Editing an antibody Fv against the SCP2 domain of hydroxysteroid dehydrogenase-like protein 2

The target was the SCP2 domain of Xenopus laevis hydroxysteroid dehydrogenase-like protein 2: ASPLQETFKAIERSVNEEAVKSTQGIYQFVLSGEESGNWFLDLKNDKGGVGKGEPSTKADVVMSMDSGDFIKMFAGKMKPTMAFMSGKLKIKGDMGLALKLEKILGQMN

The starting Fv, numbered sequentially along its heavy (H:) and light (L:) chains, was: VH: QVQLVQSGAEVKKPGASVKVSCKGSGYTFALSLMHWVRQAPGQRLEWIGEILPGVGDTKYNQKFKGRVTLTVDISASTAYMELSSLRSEDTAVYYCARMTRWPLTGLDIWGQGTLVTVSS VL: DVVMTQSPLSLPVTPGEPASISCRSSQSVVDSDGDTYLNWYLQKPGQSPQLLIYGASKLASGVPDRFSGSGSGTDFTLKISRVEAEDVGVYYCMQNLEDPYTFGQGTKVEIK

Predicted starting complex, target first:
Amino acid sequence: ASPLQETFKAIERSVNEEAVKSTQGIYQFVLSGEESGNWFLDLKNDKGGVGKGEPSTKADVVMSMDSGDFIKMFAGKMKPTMAFMSGKLKIKGDMGLALKLEKILGQMN
Amino acid sequence: QVQLVQSGAEVKKPGASVKVSCKGSGYTFALSLMHWVRQAPGQRLEWIGEILPGVGDTKYNQKFKGRVTLTVDISASTAYMELSSLRSEDTAVYYCARMTRWPLTGLDIWGQGTLVTVSS
Amino acid sequence: DVVMTQSPLSLPVTPGEPASISCRSSQSVVDSDGDTYLNWYLQKPGQSPQLLIYGASKLASGVPDRFSGSGSGTDFTLKISRVEAEDVGVYYCMQNLEDPYTFGQGTKVEIK
């Protein structure tokens, strides 16, 4: 599996009912660059989930960045706040949910 | 469990090169920074550089720039450190170490070390 | 390069007693978000280093709570509330905010 696919598998392992309860949002990731594609993280419905493409219901926040930069952010090399401030991460929609992503990433050991 | 296993000790002559391997297991190799650190006899630890395997990005301690190359083979879950133009002061134990993820930036898992001896 | 200076360099201890190690950086190791990039490692005789503390004060997985870290900016302290025989070795502080990442000289802890 590609590094990006492995990243979303790791995110999926952190999805549980507690994360759904505490987050209550659907994230759309629009990734460009070396490996492009759309992914979603559902922390709103049922037990949550991760998938490629579009969520079944409209995302509450859309996050766009280069896929290499996304992997760097996941790996801890780049903070989400710094990625946003530098323009590497573009955010549309619910900014409160965007801020919760940092917590989700930090909970992955 | 999470493990880093390094290649065996090397004896080299000045001017030669050495390539040390570090095989990771028990975690997703592509997604964690791999660092290289060395320790000469009786000396402090010295950072050599890092690589993020899934992206291929590297950073090098400027002291070694031009002599060190960090690479990975993701399919083999193996990182490599190659040091060229060896001198006697390069005699040291070379470690690979994984950095923990965000927001933590500590080296939580270390290989067993590879002794590289440079002598004529 | 950020210079990391440890004190003392040698620390003989009696089991059961507390121990304290100081680490000073030549510039702040705190980023603009307030996160601190200061780690502590223990290298036991003949072994690879092991992580004790990250982020100045956070205990690494599996590390006993007799170890603690504190400090801010440029001045940091590692404490062992009650030293045990297995705590002997060389303790290093490390910063990883600025390239190159740098370690202190080490503090050798040994039983009196």

All structures and binding effects here were predicted by computation, and none was measured.

Design 1 combined H:L52Y, H:V55F and H:R101M, and its computed binding was far weaker than that of the starting Fv, the initial parent sequence. In the parent, H:Leu52 and H:Val55 lay against Ile71 and Lys72 (target residues carry no prefix), while H:Arg101 hydrogen-bonded to the backbone of Phe74 and Met108. Methionine's side chain cannot donate such bonds, and the rings may have been too bulky, but the variant could not be placed reliably enough to tell.

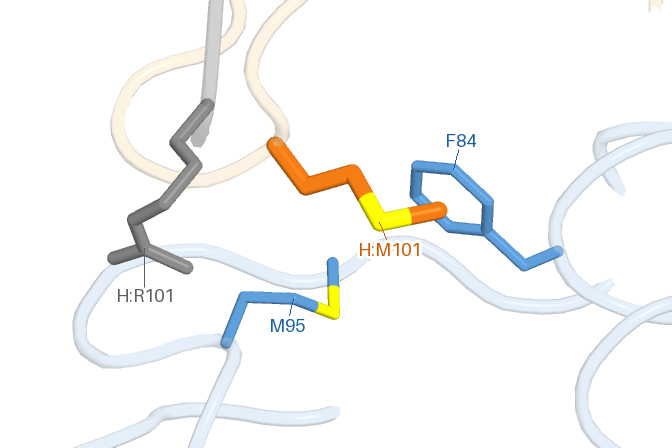
H:R101M near target Phe84 and Met95, with the old binder overlaid on the new pose, the old side chain gray, the new one orange and target residues blue. Only one of the repeated predictions is pictured each time, with dashes for its possible hydrogen bonds; the text follows the consensus of the predictions, so the two can differ.

Design 2 set H:L33F, H:L104K and L:N96Q against the parent sequence, and the predicted advantage went heavily to the parent. Of the original residues, only H:Leu33 had steadily touched the target, at Lys77. That made its replacement the natural suspect, although no dependable pose emerged.

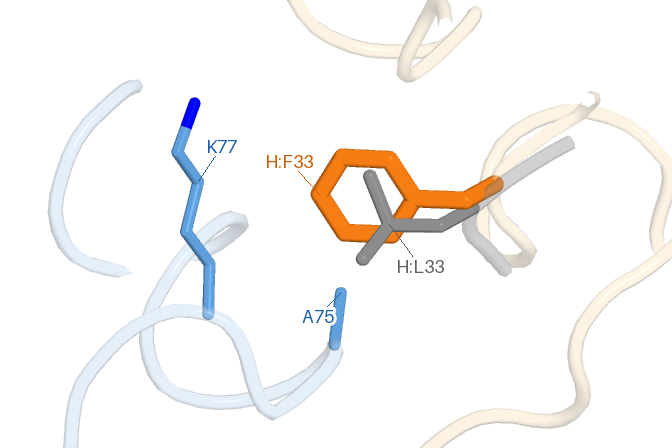
H:L33F with target Ala75 and Lys77.

For design 3, our calculations indicated that H:L104K with H:T105V was roughly neutral toward complex formation. Neither position held a steady target contact before or after, which probably explains why even a new charge was tolerated.

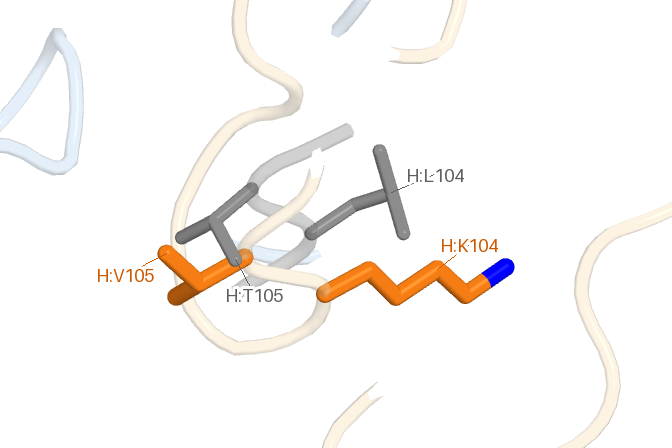
H:L104K and H:T105V, with no target residue near enough to draw.

With H:K59Y and L:S32W, design 4 came out about equal to the parent sequence in predicted binding. H:Tyr59 removed a positive charge beside Lys77 and hydrogen-bonded to Lys72. L:Trp32 covered Thr81, Met82 and Met85, where serine had only grazed Met82. These contacts looked helpful and did not explain the lack of gain.

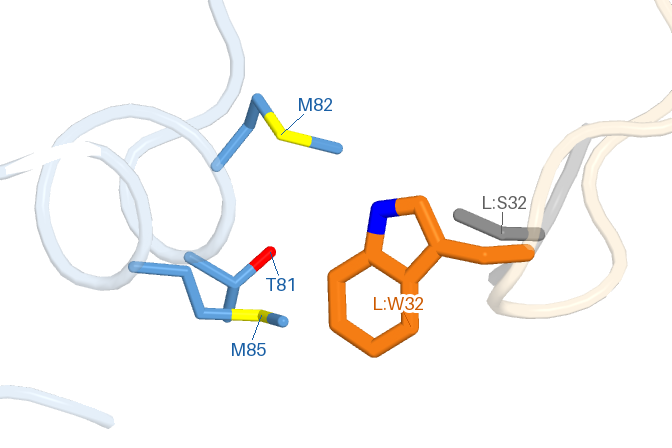
L:S32W with target Thr81, Met82 and Met85.

Design 5 carried H:A30T and H:W102R, and computed binding was essentially unaltered. H:Trp102 had spread across Gly76, Met78, Lys79, Pro80, Glu102, Leu105 and Gly106. Arginine kept only Gly106 and added a hydrogen bond to Asn109, while H:Thr30 bonded to Glu6. New polar contacts may have offset the lost packing.

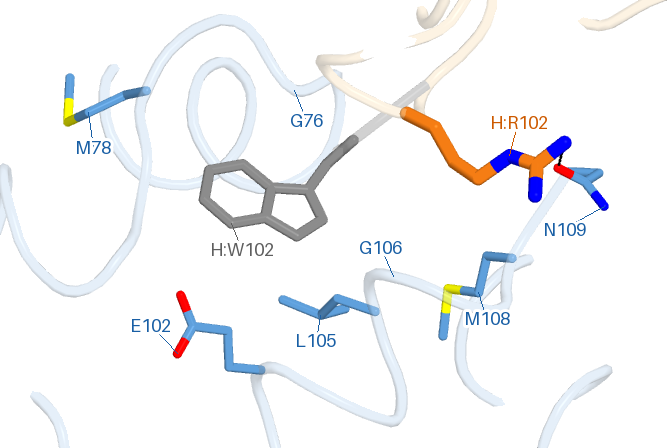
H:W102R with target residues including Glu102, Gly106 and Asn109.

Design 6 matched H:L104K, H:T105V and L:N96Q against the parent sequence, and the prediction was a tie. None of these positions engaged the target steadily in either form. Since H:L104K and L:N96Q were tolerated here, H:L33F became the likelier cause of the loss in design 2.

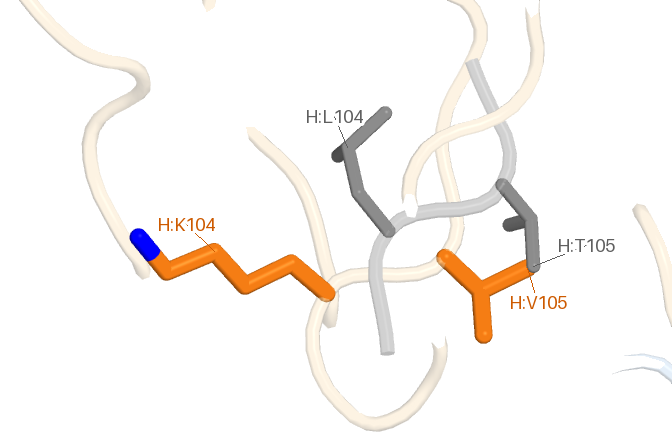
H:L104K and H:T105V, with no target residue within drawing range.

In design 7, our calculations indicated that H:W102R alone had little effect on complex formation. Arginine again gave up most of the ring's packing, this time forming a salt bridge with Glu102. The patch seemed to accept either a broad aromatic face or a charge partner for its glutamate.

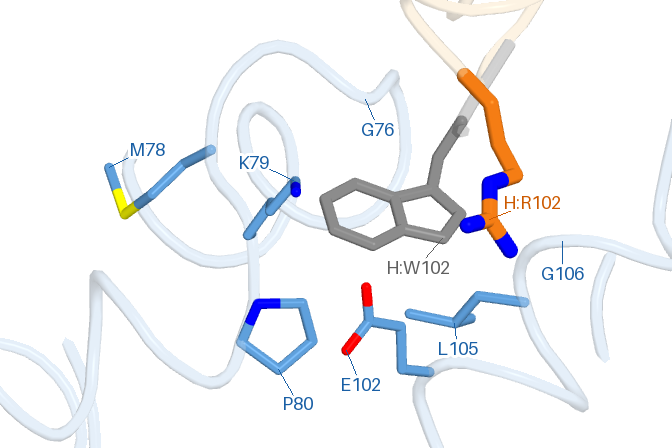
H:W102R with target residues including Pro80, Glu102 and Gly106.

With H:D57E, H:W102F and H:G106S, predicted binding of design 8 came out slightly stronger than for the parent sequence. The longer H:Glu57 preserved the salt bridge to Lys72. H:Phe102 occupied much of the tryptophan's patch, gaining Met73 and losing Met78 and Gly106, while H:Ser106, like the glycine before it, made no steady contact. No single edit could be credited, and all three passed into the new parent sequence.

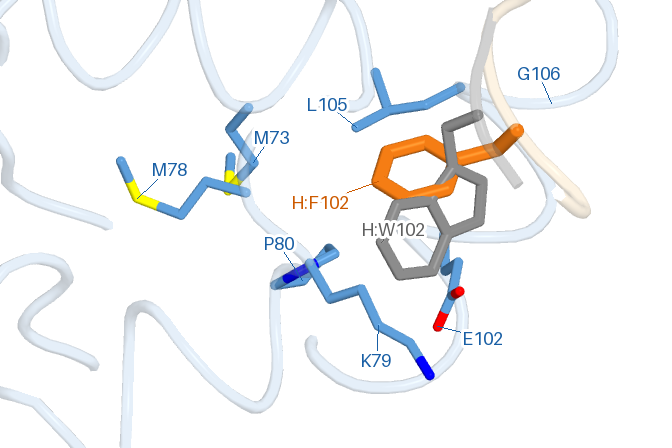
H:W102F with target residues including Met73, Pro80 and Leu105.

Design 9 introduced H:K59W and H:T100L, and computed binding was tighter. H:Lys59 had held its positive charge near Lys77, whereas tryptophan rested against both Lys72 and Lys77. Relief of repulsion and a broad ring against the lysines' hydrocarbon stems plausibly helped, though tyrosine had brought no net gain in design 4. H:Leu100 lost threonine's marginal contact with Ala75, and its share was not isolated. This design became the parent sequence.

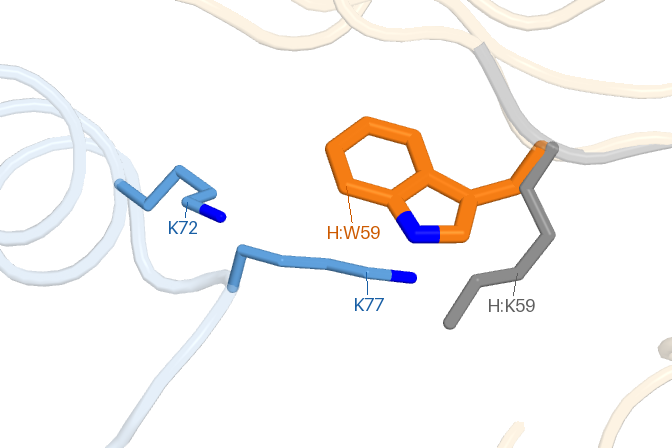
H:K59W with target Lys72 and Lys77.

Design 10 compared H:F102W with the parent sequence, and a slight predicted advantage went to the variant. In this background, phenylalanine had reached only Phe74 and Leu105. The restored tryptophan lay against Gly76, Lys79, Pro80, Leu105 and Gly106, and its backbone bonded to Asn109. Its side chain also hydrogen-bonded to the backbone of Phe74, which phenylalanine cannot do. The larger ring and its NH group probably supplied the gain, and the edit joined the parent sequence.

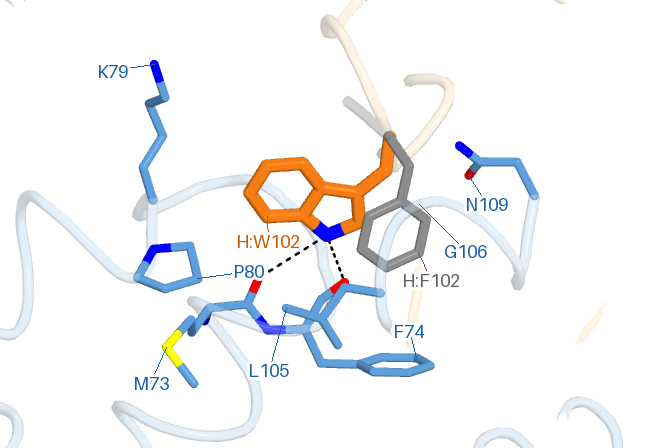
H:F102W with target residues including Phe74, Pro80 and Asn109.

For design 11, our calculations indicated that H:L33F with H:L107F strongly disfavored complex formation. H:Phe33 added Ala75 to the Lys77 contact, and position H:107 still had no steady target partner. Elsewhere, H:Leu31 lost Thr7, and H:Arg101 moved its hydrogen bond from the backbone of Met108 to that of Leu105. The extra bulk may have shifted the fit.

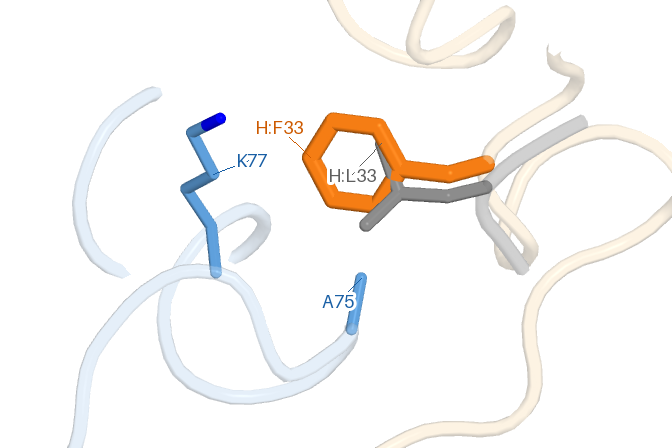
H:L33F beside target Ala75 and Lys77.

With H:R101F and L:S32F, design 12 came out far weaker than the parent sequence in modelled binding. H:Phe101 touched only Asn109, giving up arginine's packing against Phe74 and Ala75 and its bond to the Met108 backbone. L:Phe32 met Met82 and Met85. Because an aromatic at L:32 had been tolerated in design 4, losing the arginine seemed the likelier cause.

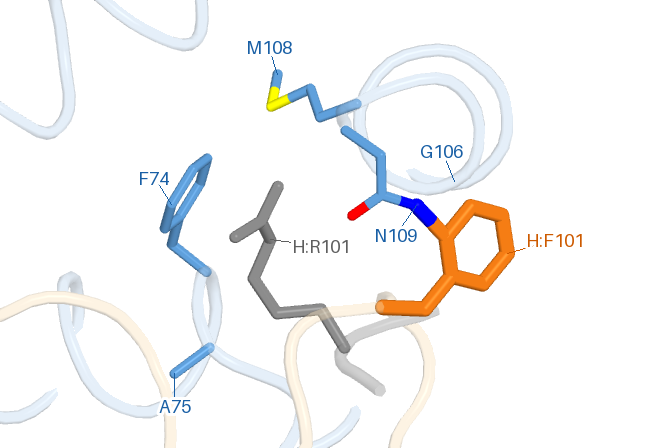
H:R101F with target residues including Phe74, Met108 and Asn109.

Design 13 carried H:E57D, H:R101L and H:P103H, and computed binding was much weaker. H:Asp57 kept the Lys72 salt bridge, and H:His103 lost proline's faint contact with Asn109. H:Leu101 nestled against Phe74, Ala75, Met108 and Asn109 but lacked the hydrogen bond. Packing may have been a poor substitute for that bond, though removing proline could also have loosened the loop.

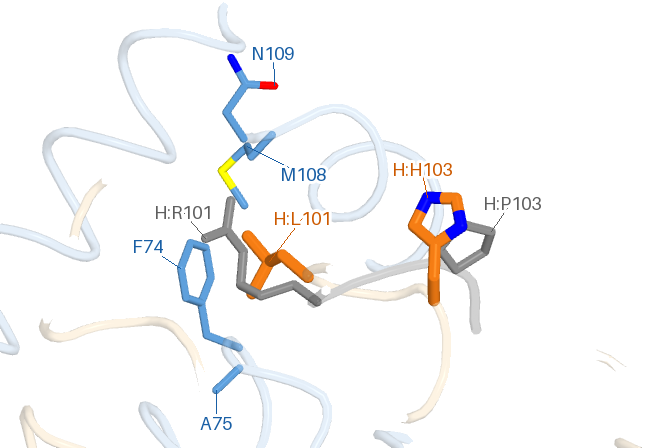
H:R101L and H:P103H with target Phe74, Ala75, Met108 and Asn109.

Design 14 set H:L33F and H:E57D against the parent sequence, and the parent held the predicted advantage. Aspartate still paired with Lys72. Phenylalanine again reached Ala75 while H:Leu31 lost Thr7, and H:Val55 and H:Trp102 lost Gly68 and Pro80, respectively. This suggested crowding at H:33, although the shorter acid may have contributed.

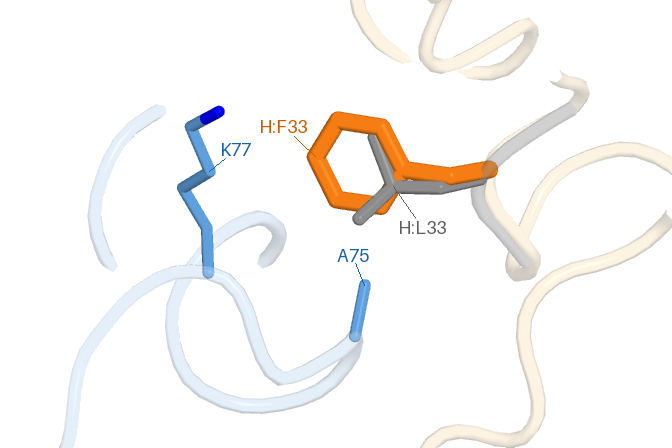
H:L33F near target Ala75 and Lys77.

For design 15, our calculations indicated that H:G54Y, H:L100N and L:D33W together greatly disfavored complex formation. In the parent, H:Gly54 had skimmed Pro3, H:Leu100 had come to rest on Asn109, and L:Asp33 had formed a salt bridge with Lys79 and a hydrogen bond with Thr81. Losing that acid was a plausible cost, but without a trustworthy pose the cause stayed open.

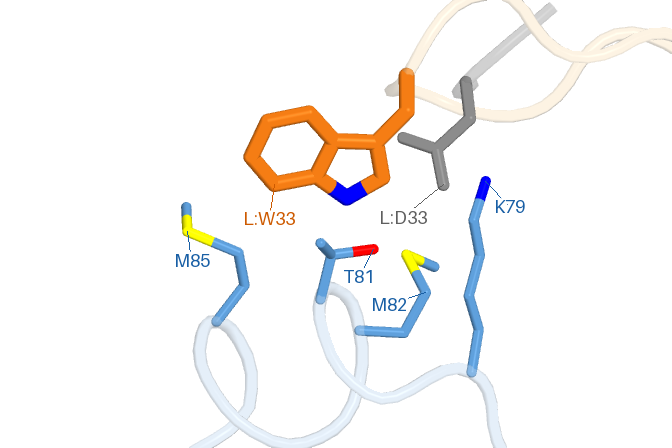
L:D33W with target Lys79, Thr81, Met82 and Met85.

With H:E57S and L:Y101Q, predicted binding of design 16 came out far weaker than for the parent sequence. Serine replaced the salt bridge and packing at Lys72 with a hydrogen bond, and L:Gln101 lost tyrosine's glancing contact with Lys77. H:Trp102 also lost its bonds to Phe74 and Asn109. The missing charge pair may have mattered, as may any support the tyrosine gave neighboring loops.

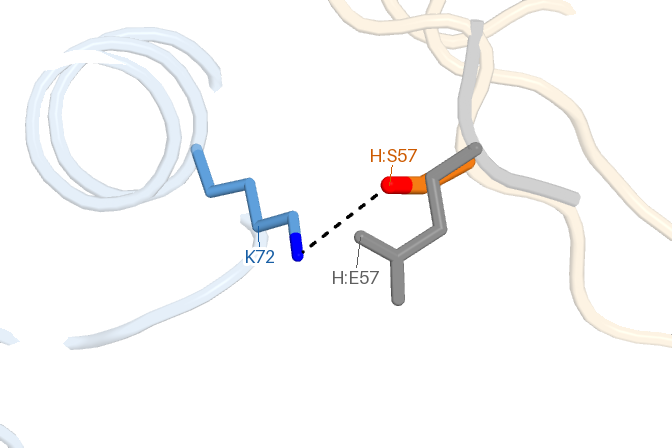
H:E57S with target Lys72.

Design 17 combined H:A30T, H:L100T and H:W102F, and computed binding was about unchanged. H:Thr30 gained a hydrogen bond to Glu6, while H:Thr100 left Asn109 and merely brushed Ala75. H:Phe102 packed broadly, including against Met73, Pro80 and Leu105, without tryptophan's hydrogen bonds. Small gains and losses may have cancelled, and the parent sequence was kept.

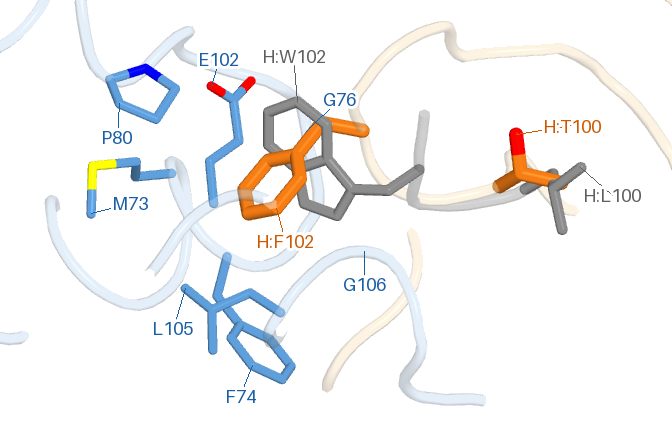
H:W102F and H:L100T with target residues including Met73, Phe74, Pro80 and Leu105.

The best overall was design 10, carrying H:D57E, H:K59W, H:T100L and H:G106S. It was predicted to bind far better than the starting Fv, with moderate confidence in the modelled interface.

Its sequence was: VH: QVQLVQSGAEVKKPGASVKVSCKGSGYTFALSLMHWVRQAPGQRLEWIGEILPGVGETWYNQKFKGRVTLTVDISASTAYMELSSLRSEDTAVYYCARMLRWPLTSLDIWGQGTLVTVSS VL: DVVMTQSPLSLPVTPGEPASISCRSSQSVVDSDGDTYLNWYLQKPGQSPQLLIYGASKLASGVPDRFSGSGSGTDFTLKISRVEAEDVGVYYCMQNLEDPYTFGQGTKVEIK

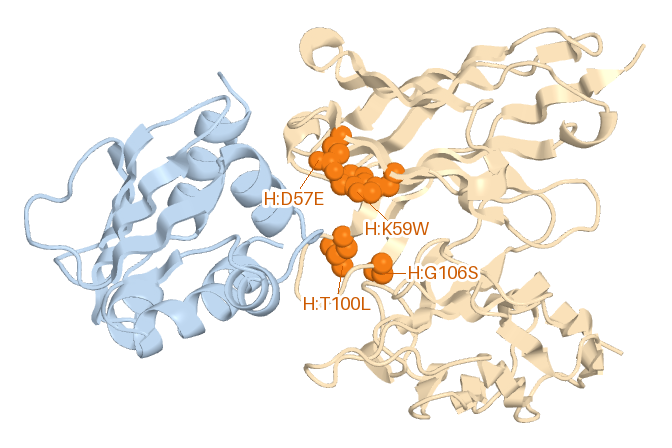
The final complex, with the target pale blue, the binder pale orange and side chains that differ from the start as orange spheres.

Taken together, the predictions favored acids facing the target's lysines: H:Glu57 at Lys72, H:Glu50 at Lys77, and L:Asp31, L:Asp33 and L:Asp35 at Lys79. Beside Lys72 and Lys77, the preferred designs had tryptophan in place of lysine at H:59, an edit made together with H:T100L. Aliphatic side chains at H:31, H:33, H:52 and H:55 supplied packing, and H:Arg101 bonded to the target's backbone. At H:102, tryptophan had a slight edge over phenylalanine, and arginine was tolerated in the starting background.

The predictions disfavored designs that put phenylalanine at H:33, made H:101 hydrophobic, or removed the acid at H:57 or L:33, although each of these changes came with other edits. Edits at H:104 and H:105 brought no predicted benefit, nor did the designs that added aromatic contact near Met82.